# Fitting a nanobody to a DUF1482 family protein

A surface that mixes nonpolar side chains, exposed backbone and scattered charges poses a chemical problem: a binder must cover the greasy parts without stranding polar groups away from water. Here that surface spans strands and helices of a DUF1482 family protein from Enterobacterales, and the binder is a 117-residue nanobody. Every structure and binding verdict below comes from computation rather than experiment.

Target sequence: MISMFVLVGSLCLTNQEGQNVCRPEALLTFENAELCASGMNNVINGKLSRREPALSAKEIIEKYHLRCTEAPMVTEGELQHELK

Starting nanobody: QLQLVESGGGLVQAGGSMRLSCAASGSIANKSMGWHRQAPGKQRELVAAIVIDLIYLDDSVKGRFTISRDNTKNTVYLQMNSLKVEDTAVYYCARIDRRGWIVYYYWGQGTQVTVSS

The two are predicted to dock like this:
């Protein structure tokens, strides 16, 4: 198990009662904080290019609650070992 | 038991196009799905990812590759245009999952893409 930086954002869905419920989701993983910040910018720029409601980069970050956080993750090799 | 099966790889001339598909055995809606690639002797690298309506594209493929998905078919696509010899690699479909506070990847078996000059 190794520690990685995770780009996190909010998943918002309407439940059966009609309420809009949001929870954090892991979007991507990166080896360090600098790569995670670069990845966040990459996602923001991709969203800008889709031409949905005209949002600034700041507004995109706020809408999706984008942030980088450190978290443990299981590598492919560690998973294969654990499955034995 | 989630399965990811890649298809569509093969041999293509530089400047050509190819479309990869990744069929999942279960729903991919609201899941982070992506493509990684690994060339001989190199580390696996992230190429593209899609989650909900957010898209990541590595700088080396921007303007040439497009990622999309069809939730009704549980399939993710990688459209590759203007292919270069440097794009030669095994391409892997991936899904990110979370088990408690641990982040975990599911991987397909990979499909070979070979770009000849």
């Amino acid at each position: 198990m190794i520690s990685m930086f995770v780009l996190v954002g909010s998943l918002c869905l309407t439940n059966q009662e009609g309420q809009n419920v949001c929870r954090p989701e892991a979007l991507l993983t990166f080896e360090n904080a600098e790569l995670c910040a670069s990845g966040m910018n990459n996602v923001i720029n991709g969203k800008l290019s889709r031409r949905e409601p005209a949002l600034s980069a700041k507004e995109i970050i706020e809408k999706y609650h984008l942030r980088c956080t450190e978290a443990p993750m299981v590598t492919e090799g560690e998973l294969q070992h654990e499955l034995k | 038991q989630l399965q990811l099966v890649e298809s569509g790889g093969g041999l293509v001339q530089a400047g050509g196009s190819m479309r990869l598909s990744c069929a999942a055995s279960g729903s991919i809606a609201n899941k982070s799905m992506g493509w990684h690639r690994q060339a001989p002797g190199k580390q696996r690298e992230l190429v593209a990812a899609i989650v909900i309506d957010l898209i990541y594209l590595d700088d080396s493929v921007k303007g040439r590759f497009t990622i999309s998905r069809d939730n009704t078919k549980n399939t993710v696509y990688l459209q590759m245009n203007s292919l270069k010899v440097e794009d030669t690699a095994v391409y892997y479909c991936a899904r990110i999952d979370r088990r408690g506070w641990i982040v975990y990847y599911y991987w397909g078996q990979g499909t070979q893409v070979t770009v000849s000059s």

Residues are numbered sequentially along each chain, not by an antibody scheme. Every swap is in one of the binder's three variable loops, CDR1 to CDR3. Each design is built on, and compared with, the best so far, called the template.

## CDR3 and the target's strands

Binder I102 rests against target V74. Does I102V weaken the interaction?

No, the predicted interaction is essentially unaffected, and the template stays. Valine only grazes target M73, which suggests that isoleucine's extra carbon contributes little.

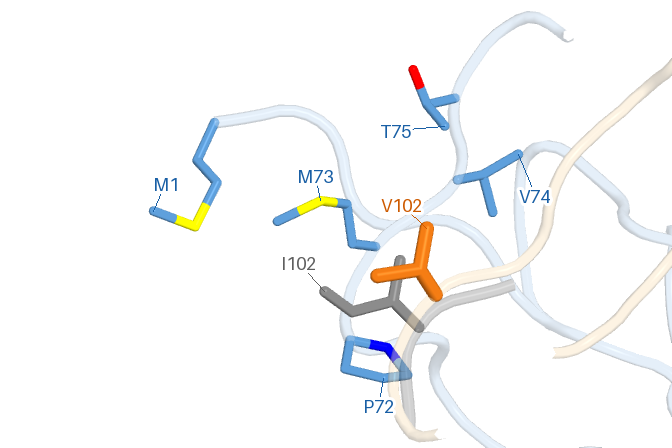
I102V near target P72, M73 and V74, with the old side chain gray, the new one orange and target residues blue. Throughout, dashed lines are the polar contacts of just the one model drawn; a bond that most other predictions lack is treated as absent in the text.

Binder V103 makes backbone-to-backbone hydrogen bonds with target P72 and V74. Should the V103D design bind worse than the template?

Yes, it is predicted to bind far worse. No reliable bound arrangement emerges, so the reason is an inference: aspartate would have to shed water beside a largely nonpolar stretch of strand.

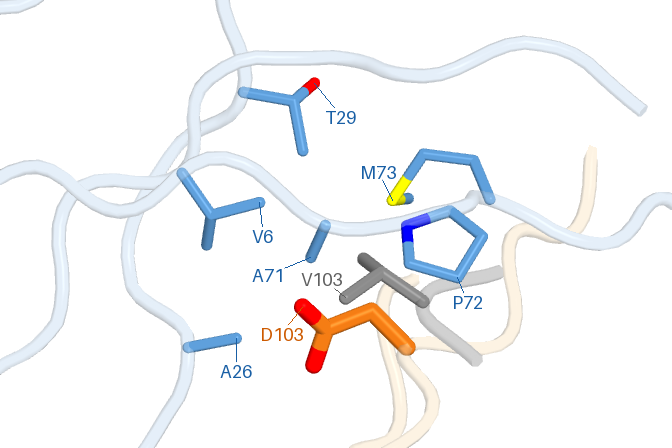
V103D near target V6, A26, P72 and M73.

Binder I96 touches target L28. What is I96L likely to do to binding?

It is predicted to enhance it, and this design becomes the template. Leucine reaches target A26, L27, L28 and T29. The two side chains are the same size, so moving the branch away from the backbone probably improves the fit along this strand.

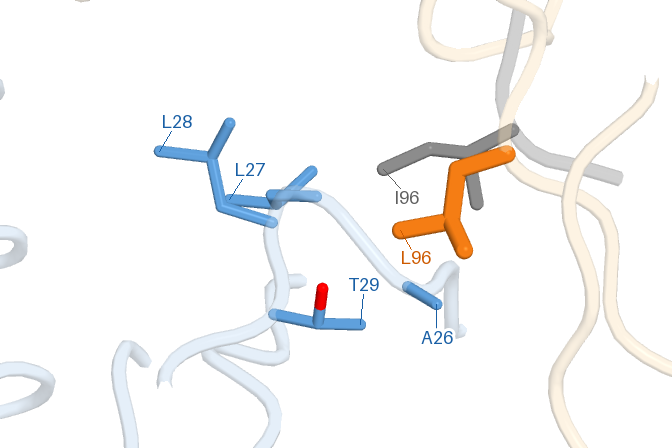
I96L beside target A26, L27, L28 and T29.

Binder R99 leans on target L83. Is R99V helpful, harmful or neutral?

Neutral, by prediction, so it is not kept. Valine just brushes target L79 and L83, implying that arginine's contact is worth little.

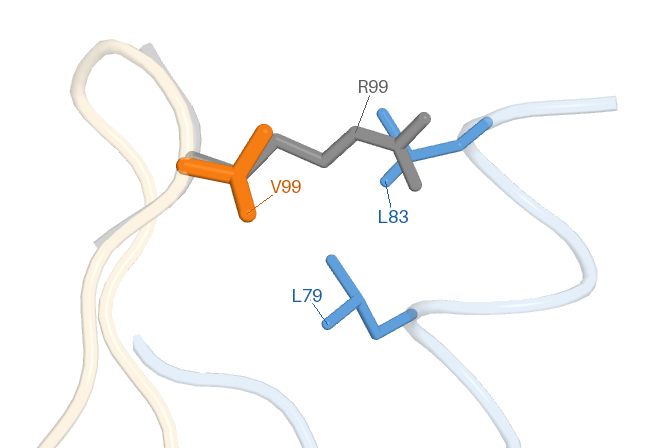
R99V near target L79 and L83.

## CDR2 and the helical face

Binder D58 lightly touches target N42. If D58Q is introduced, what happens to binding?

Predicted binding stays put, as does the template. Glutamine makes the same glancing contact, so the charge here appears unimportant.

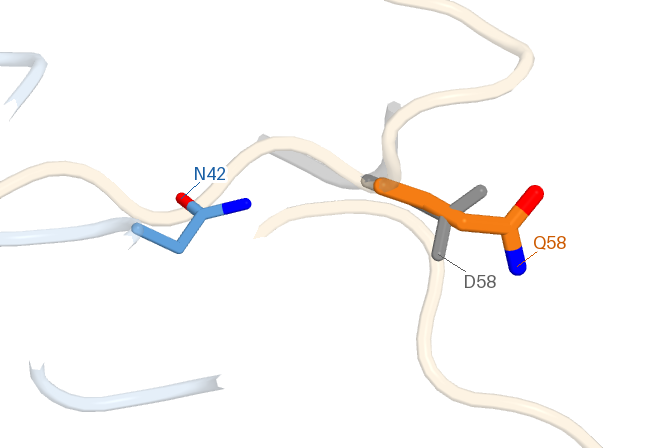
D58Q beside target N42.

Binder D53 forms a salt bridge with target K47 and a hydrogen bond with target Y64. Binder Y56 lies against target L28, F30, G39, N42 and V43, while the backbone of binder L57 bonds to target N42. Is D53I+Y56F+L57H a help, a hindrance or neither?

A large hindrance in the prediction, which yields no trustworthy complex. Isoleucine cannot replace aspartate's polar interactions, a plausible cost, but any of the swaps could be responsible.

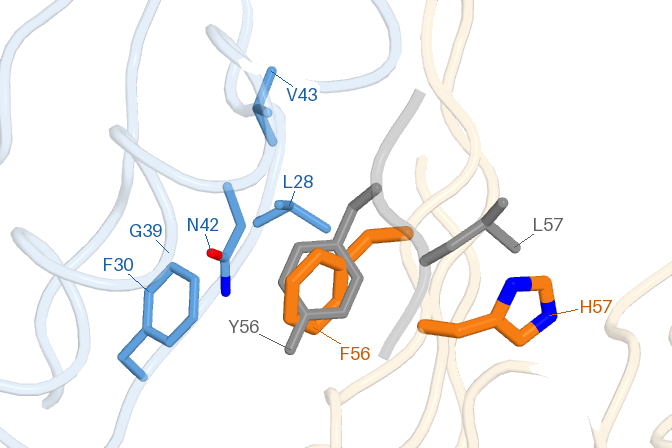
Y56F and L57H near target L28, F30, G39, N42 and V43.

Binder I52 sits against target L11, on a strand. Does I52A weaken the interaction?

No, modelled binding is about the same, and the template stands. Alanine scarcely reaches target L11, and binder Y56 loses contact with target V43. Neither contact seems essential.

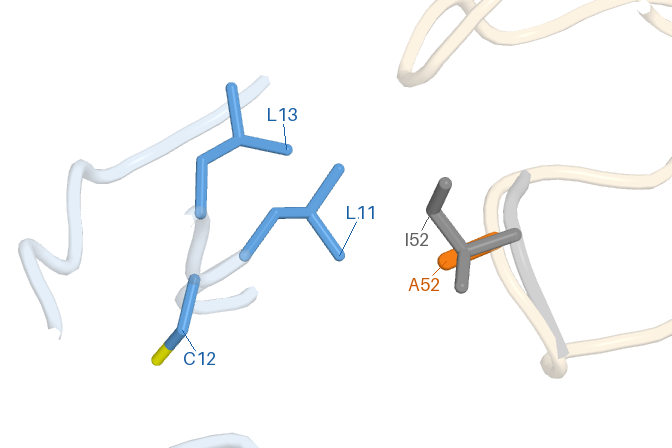
I52A beside target L11, C12 and L13.

## Backbone pairing and the CDR3 tip

Binder D53 engages target K47 and Y64, and binder W101 touches target P72. Binder V103 nestles against target V6 and M73 while pairing with the target backbone. Should D53E+W101G+V103P bind worse than the template?

No, it is expected to bind about the same, and is not kept. Glutamate retains both partners and adds a backbone hydrogen bond with target R50, while glycine only skims target A71. Proline, lacking an amide hydrogen, loses the pairing but contacts target V6, T29 and A71. Gains may offset losses.

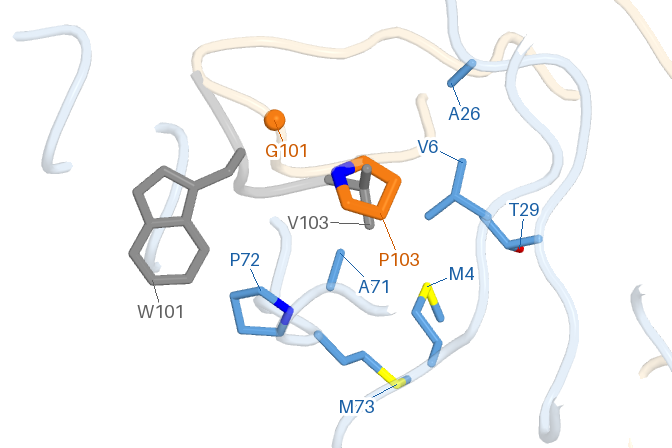
V103P and W101G near target V6, T29, A71 and P72.

Binder V103 still sits against target V6 and M73. What is V103F likely to do to binding?

It is predicted to diminish it. Phenylalanine keeps the backbone bonds and adds target A26 and A71 to its neighbors, so the contacts do not explain the loss. The ring may be too bulky for a comfortable fit.

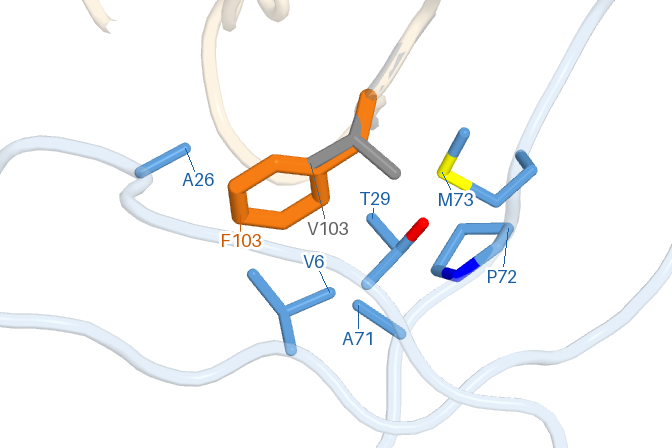
V103F among target V6, A26, A71, P72 and M73.

Binder R99 still contacts target L83. How does R99N rate: helpful, harmful or neutral?

Helpful, by prediction, and it joins I96L in the template. Asparagine has no steady target contact. Elsewhere, binder R44 and R98 gain salt bridges with target E76 and E25 respectively, and binder W101 reaches target V8, while binder Y104 leaves target V74. The benefit may come from a change in loop shape. Valine was neutral here, so removing arginine is not enough.

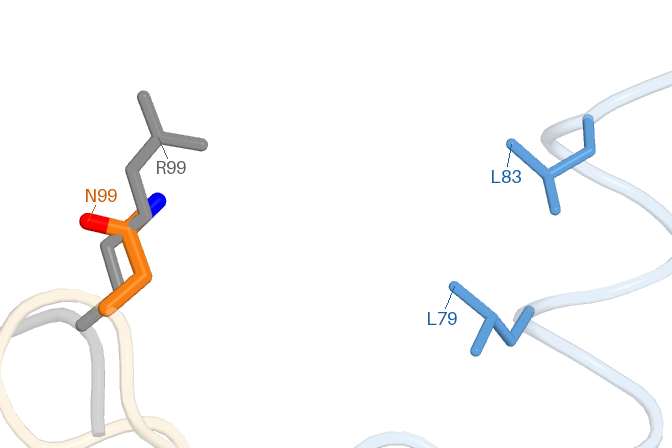
R99N near target L79 and L83.

Binder I52 touches target L11, binder N99 has no steady partner, and binder W101 now covers target V8, P24, E25 and A26. What happens to binding with I52L+N99R+W101G?

Computed binding hardly moves, and the template stays. Leucine keeps target L11, arginine finds no lasting contact, and glycine grazes target A71 and P72. Both recently gained salt bridges disappear, but binder I102 and Y104 settle on target V74, which may compensate.

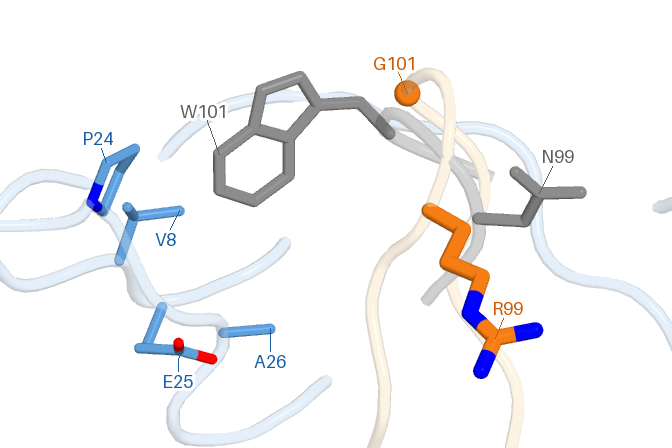
W101G and N99R with target V8, P24, E25 and A26.

## The margins of the site

Binder A29, in CDR1, makes no consistent target contact. What is the verdict on A29I: help, hindrance or neither?

Neither, according to the prediction, so the template is unchanged. Isoleucine only just reaches target L13, probably burying too little surface to matter.

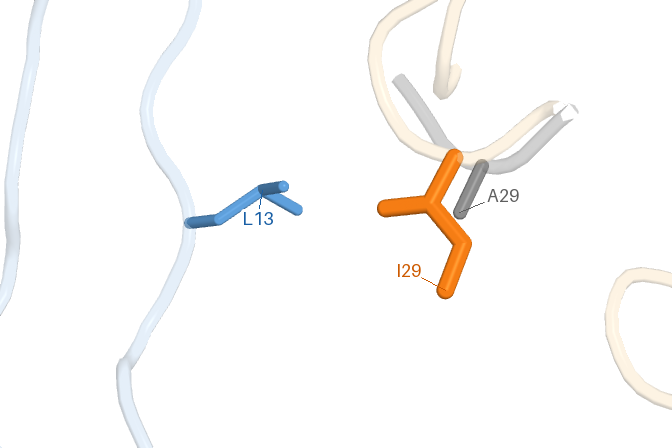
A29I beside target L13.

In this template, binder I102 touches target M1 and P72. Does I102R weaken the interaction?

Yes, it weakens the predicted interaction. Arginine contacts target P72 and V74 and forms a salt bridge with target E82, but binder R44 and D53 lose theirs with target E76 and K47. The local gain may come at the price of shifting the wider interface.

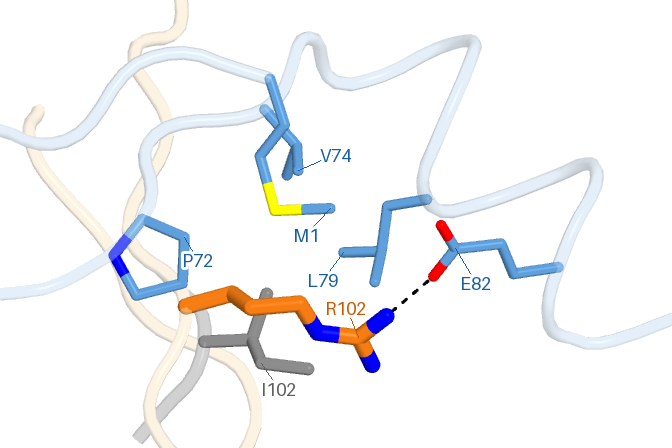
I102R near target M1, P72, V74 and E82.

## The central strand and its flanks

Binder L57 bonds through its backbone to target N42, binder L96 spans target A26 to T29, and binder I102 touches target M1 and P72. Should L57Q+L96I+I102W bind worse than the template?

Yes, it is expected to bind far worse. Glutamine keeps the backbone bond and tryptophan contacts target P72, V74 and L79, but isoleucine misses target L27, and binder L46 loses target L28. Undoing the favorable I96L probably contributes, though its share is unknown.

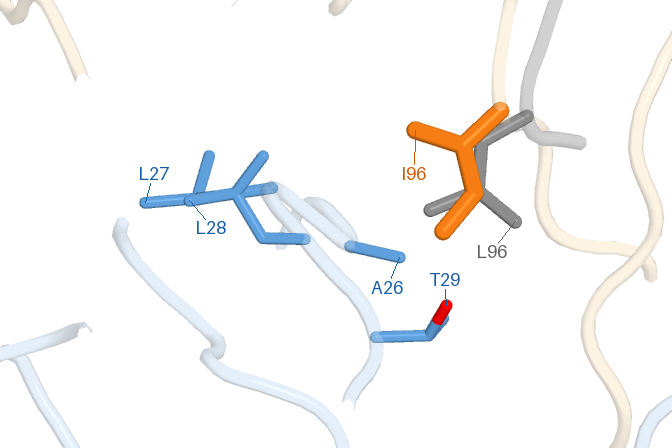
L96I beside target A26, L27, L28 and T29.

Binder V51 rests on target L27, binder L54 on target V43, K47 and Y64, and binder W101 on target V8 and P24 to A26. What is V51L+L54D+W101R likely to do to binding?

It is predicted to diminish it greatly, leaving no dependable placement of the binder. Putting charges at two packing positions is a plausible cause, but the swaps cannot be separated.

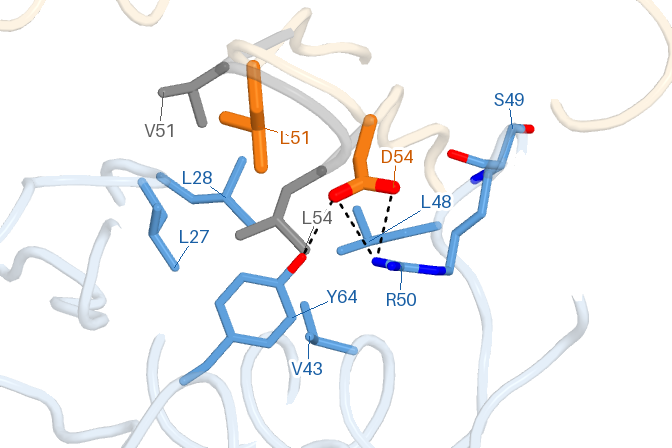
L54D and V51L near target L27, V43 and Y64.

Binder A29 lacks a steady partner. Binder R98 bonds to the backbone of target P24 and forms a salt bridge with target E25, while binder Y105 hydrogen-bonds to target T29 and touches target M73. Is A29I+R98L+Y105R helpful, harmful or neutral?

Helpful in the prediction, and all three swaps enter the template. Isoleucine grazes target L13, and leucine lies across target P24, E25 and A26 as binder K31 takes over the salt bridge. Arginine keeps target M73 and pairs its backbone with target V74 and E76. The added packing and longer pairing may explain the gain. A29I was neutral alone, and neither other swap is isolated.

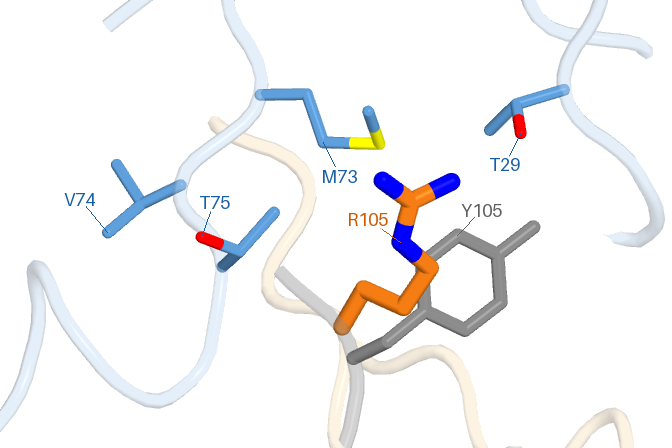
Y105R near target T29, M73, V74 and T75.

Binder L96 now contacts target A26, L28 and T29. If L96W is introduced, what happens to binding?

Predicted binding falls sharply. Tryptophan touches and hydrogen-bonds to target T29 but loses target A26 and L28, and binder K31 loses its salt bridge. The large ring probably cannot fit where leucine does.

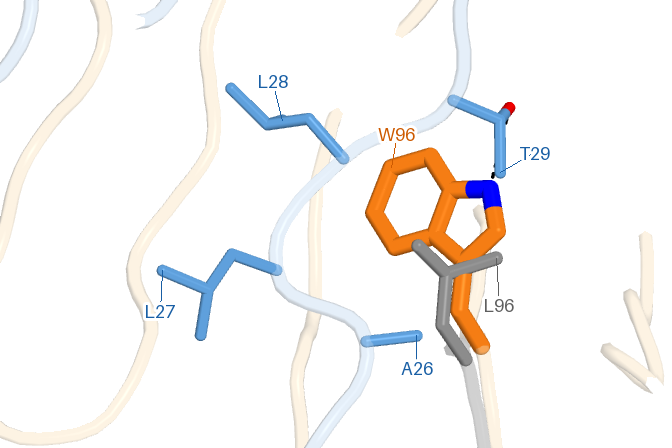
L96W beside target A26, L27, L28 and T29.

Binder W101 touches target V8 and P24, binder V103 contacts target V6, A26 and M73, and binder R105 pairs with target V74 and E76. Is W101F+V103I+R105N a help, a hindrance or neither?

A large predicted hindrance. Phenylalanine merely brushes target A71 and P72. Isoleucine keeps its backbone bonds but loses target A26, and asparagine pairs only with target V74. Several small losses may add up, with no single swap shown to be the cause.

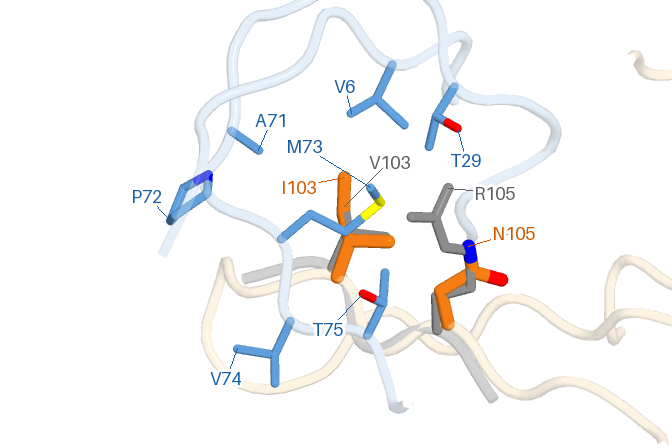
V103I and R105N near target V6, P72, M73, V74 and T75.

Binder L57 bonds to target N42, binder L98 covers target P24 to A26, and binder V103 pairs with target P72 and V74. Does L57Y+L98W+V103P weaken the interaction?

Yes, the modelled interaction is far weaker. Tyrosine keeps the backbone bond, and the new tryptophan reaches target V8 as binder W101 loses it. Proline gives up the pairing, and the salt bridge from binder K31 disappears. These losses may matter together, but proline was tolerated in an earlier combination and cannot simply take the blame.

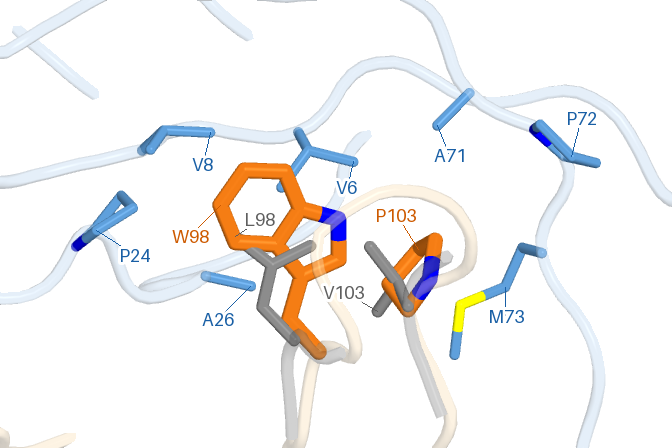
V103P and L98W near target V6, V8, P24, A26 and M73.

## The whole interface

The best design overall carries A29I+I96L+R98L+R99N+Y105R. It is predicted to bind far better than the start, with a confidently modelled interface.

Its sequence: QLQLVESGGGLVQAGGSMRLSCAASGSIINKSMGWHRQAPGKQRELVAAIVIDLIYLDDSVKGRFTISRDNTKNTVYLQMNSLKVEDTAVYYCARLDLNGWIVYRYWGQGTQVTVSS

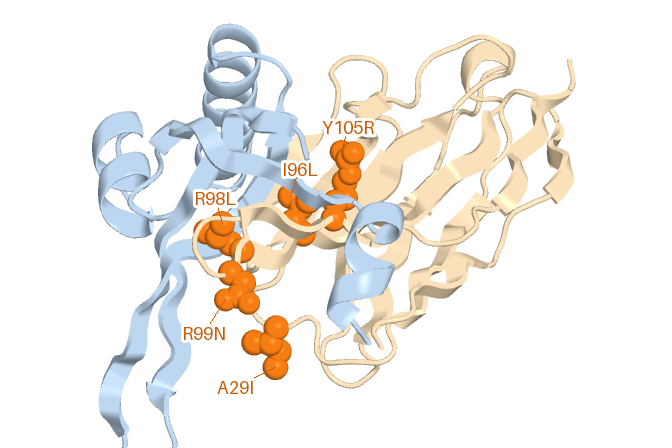
The final complex, with the target pale blue, the binder pale orange and side chains that differ from the start as orange spheres.

The predictions favor a CDR3 that lays moderately sized nonpolar side chains on the target's strands and pairs with their backbone. At binder position 96, leucine suits target A26 to T29 better than isoleucine and far better than tryptophan. At 103, valine is preferred to phenylalanine and strongly preferred to aspartate. Binder N99 appears to help indirectly, while binder L98 and R105 are supported only as part of a combination.

On the helical face, the favored designs keep an acidic binder residue at 53 for target K47 and Y64, with binder L54 and Y56 supplying packing, though these positions change only in combined swaps. Binder positions 29, 52 and 58 tolerate the single swaps tried, and 102 accepts valine but fares worse with arginine.

The predictions argue against charge or excess bulk at binder position 103, and against a large ring at 96. They also caution against trusting a new salt bridge or hydrogen bond without checking what the rest of the interface loses.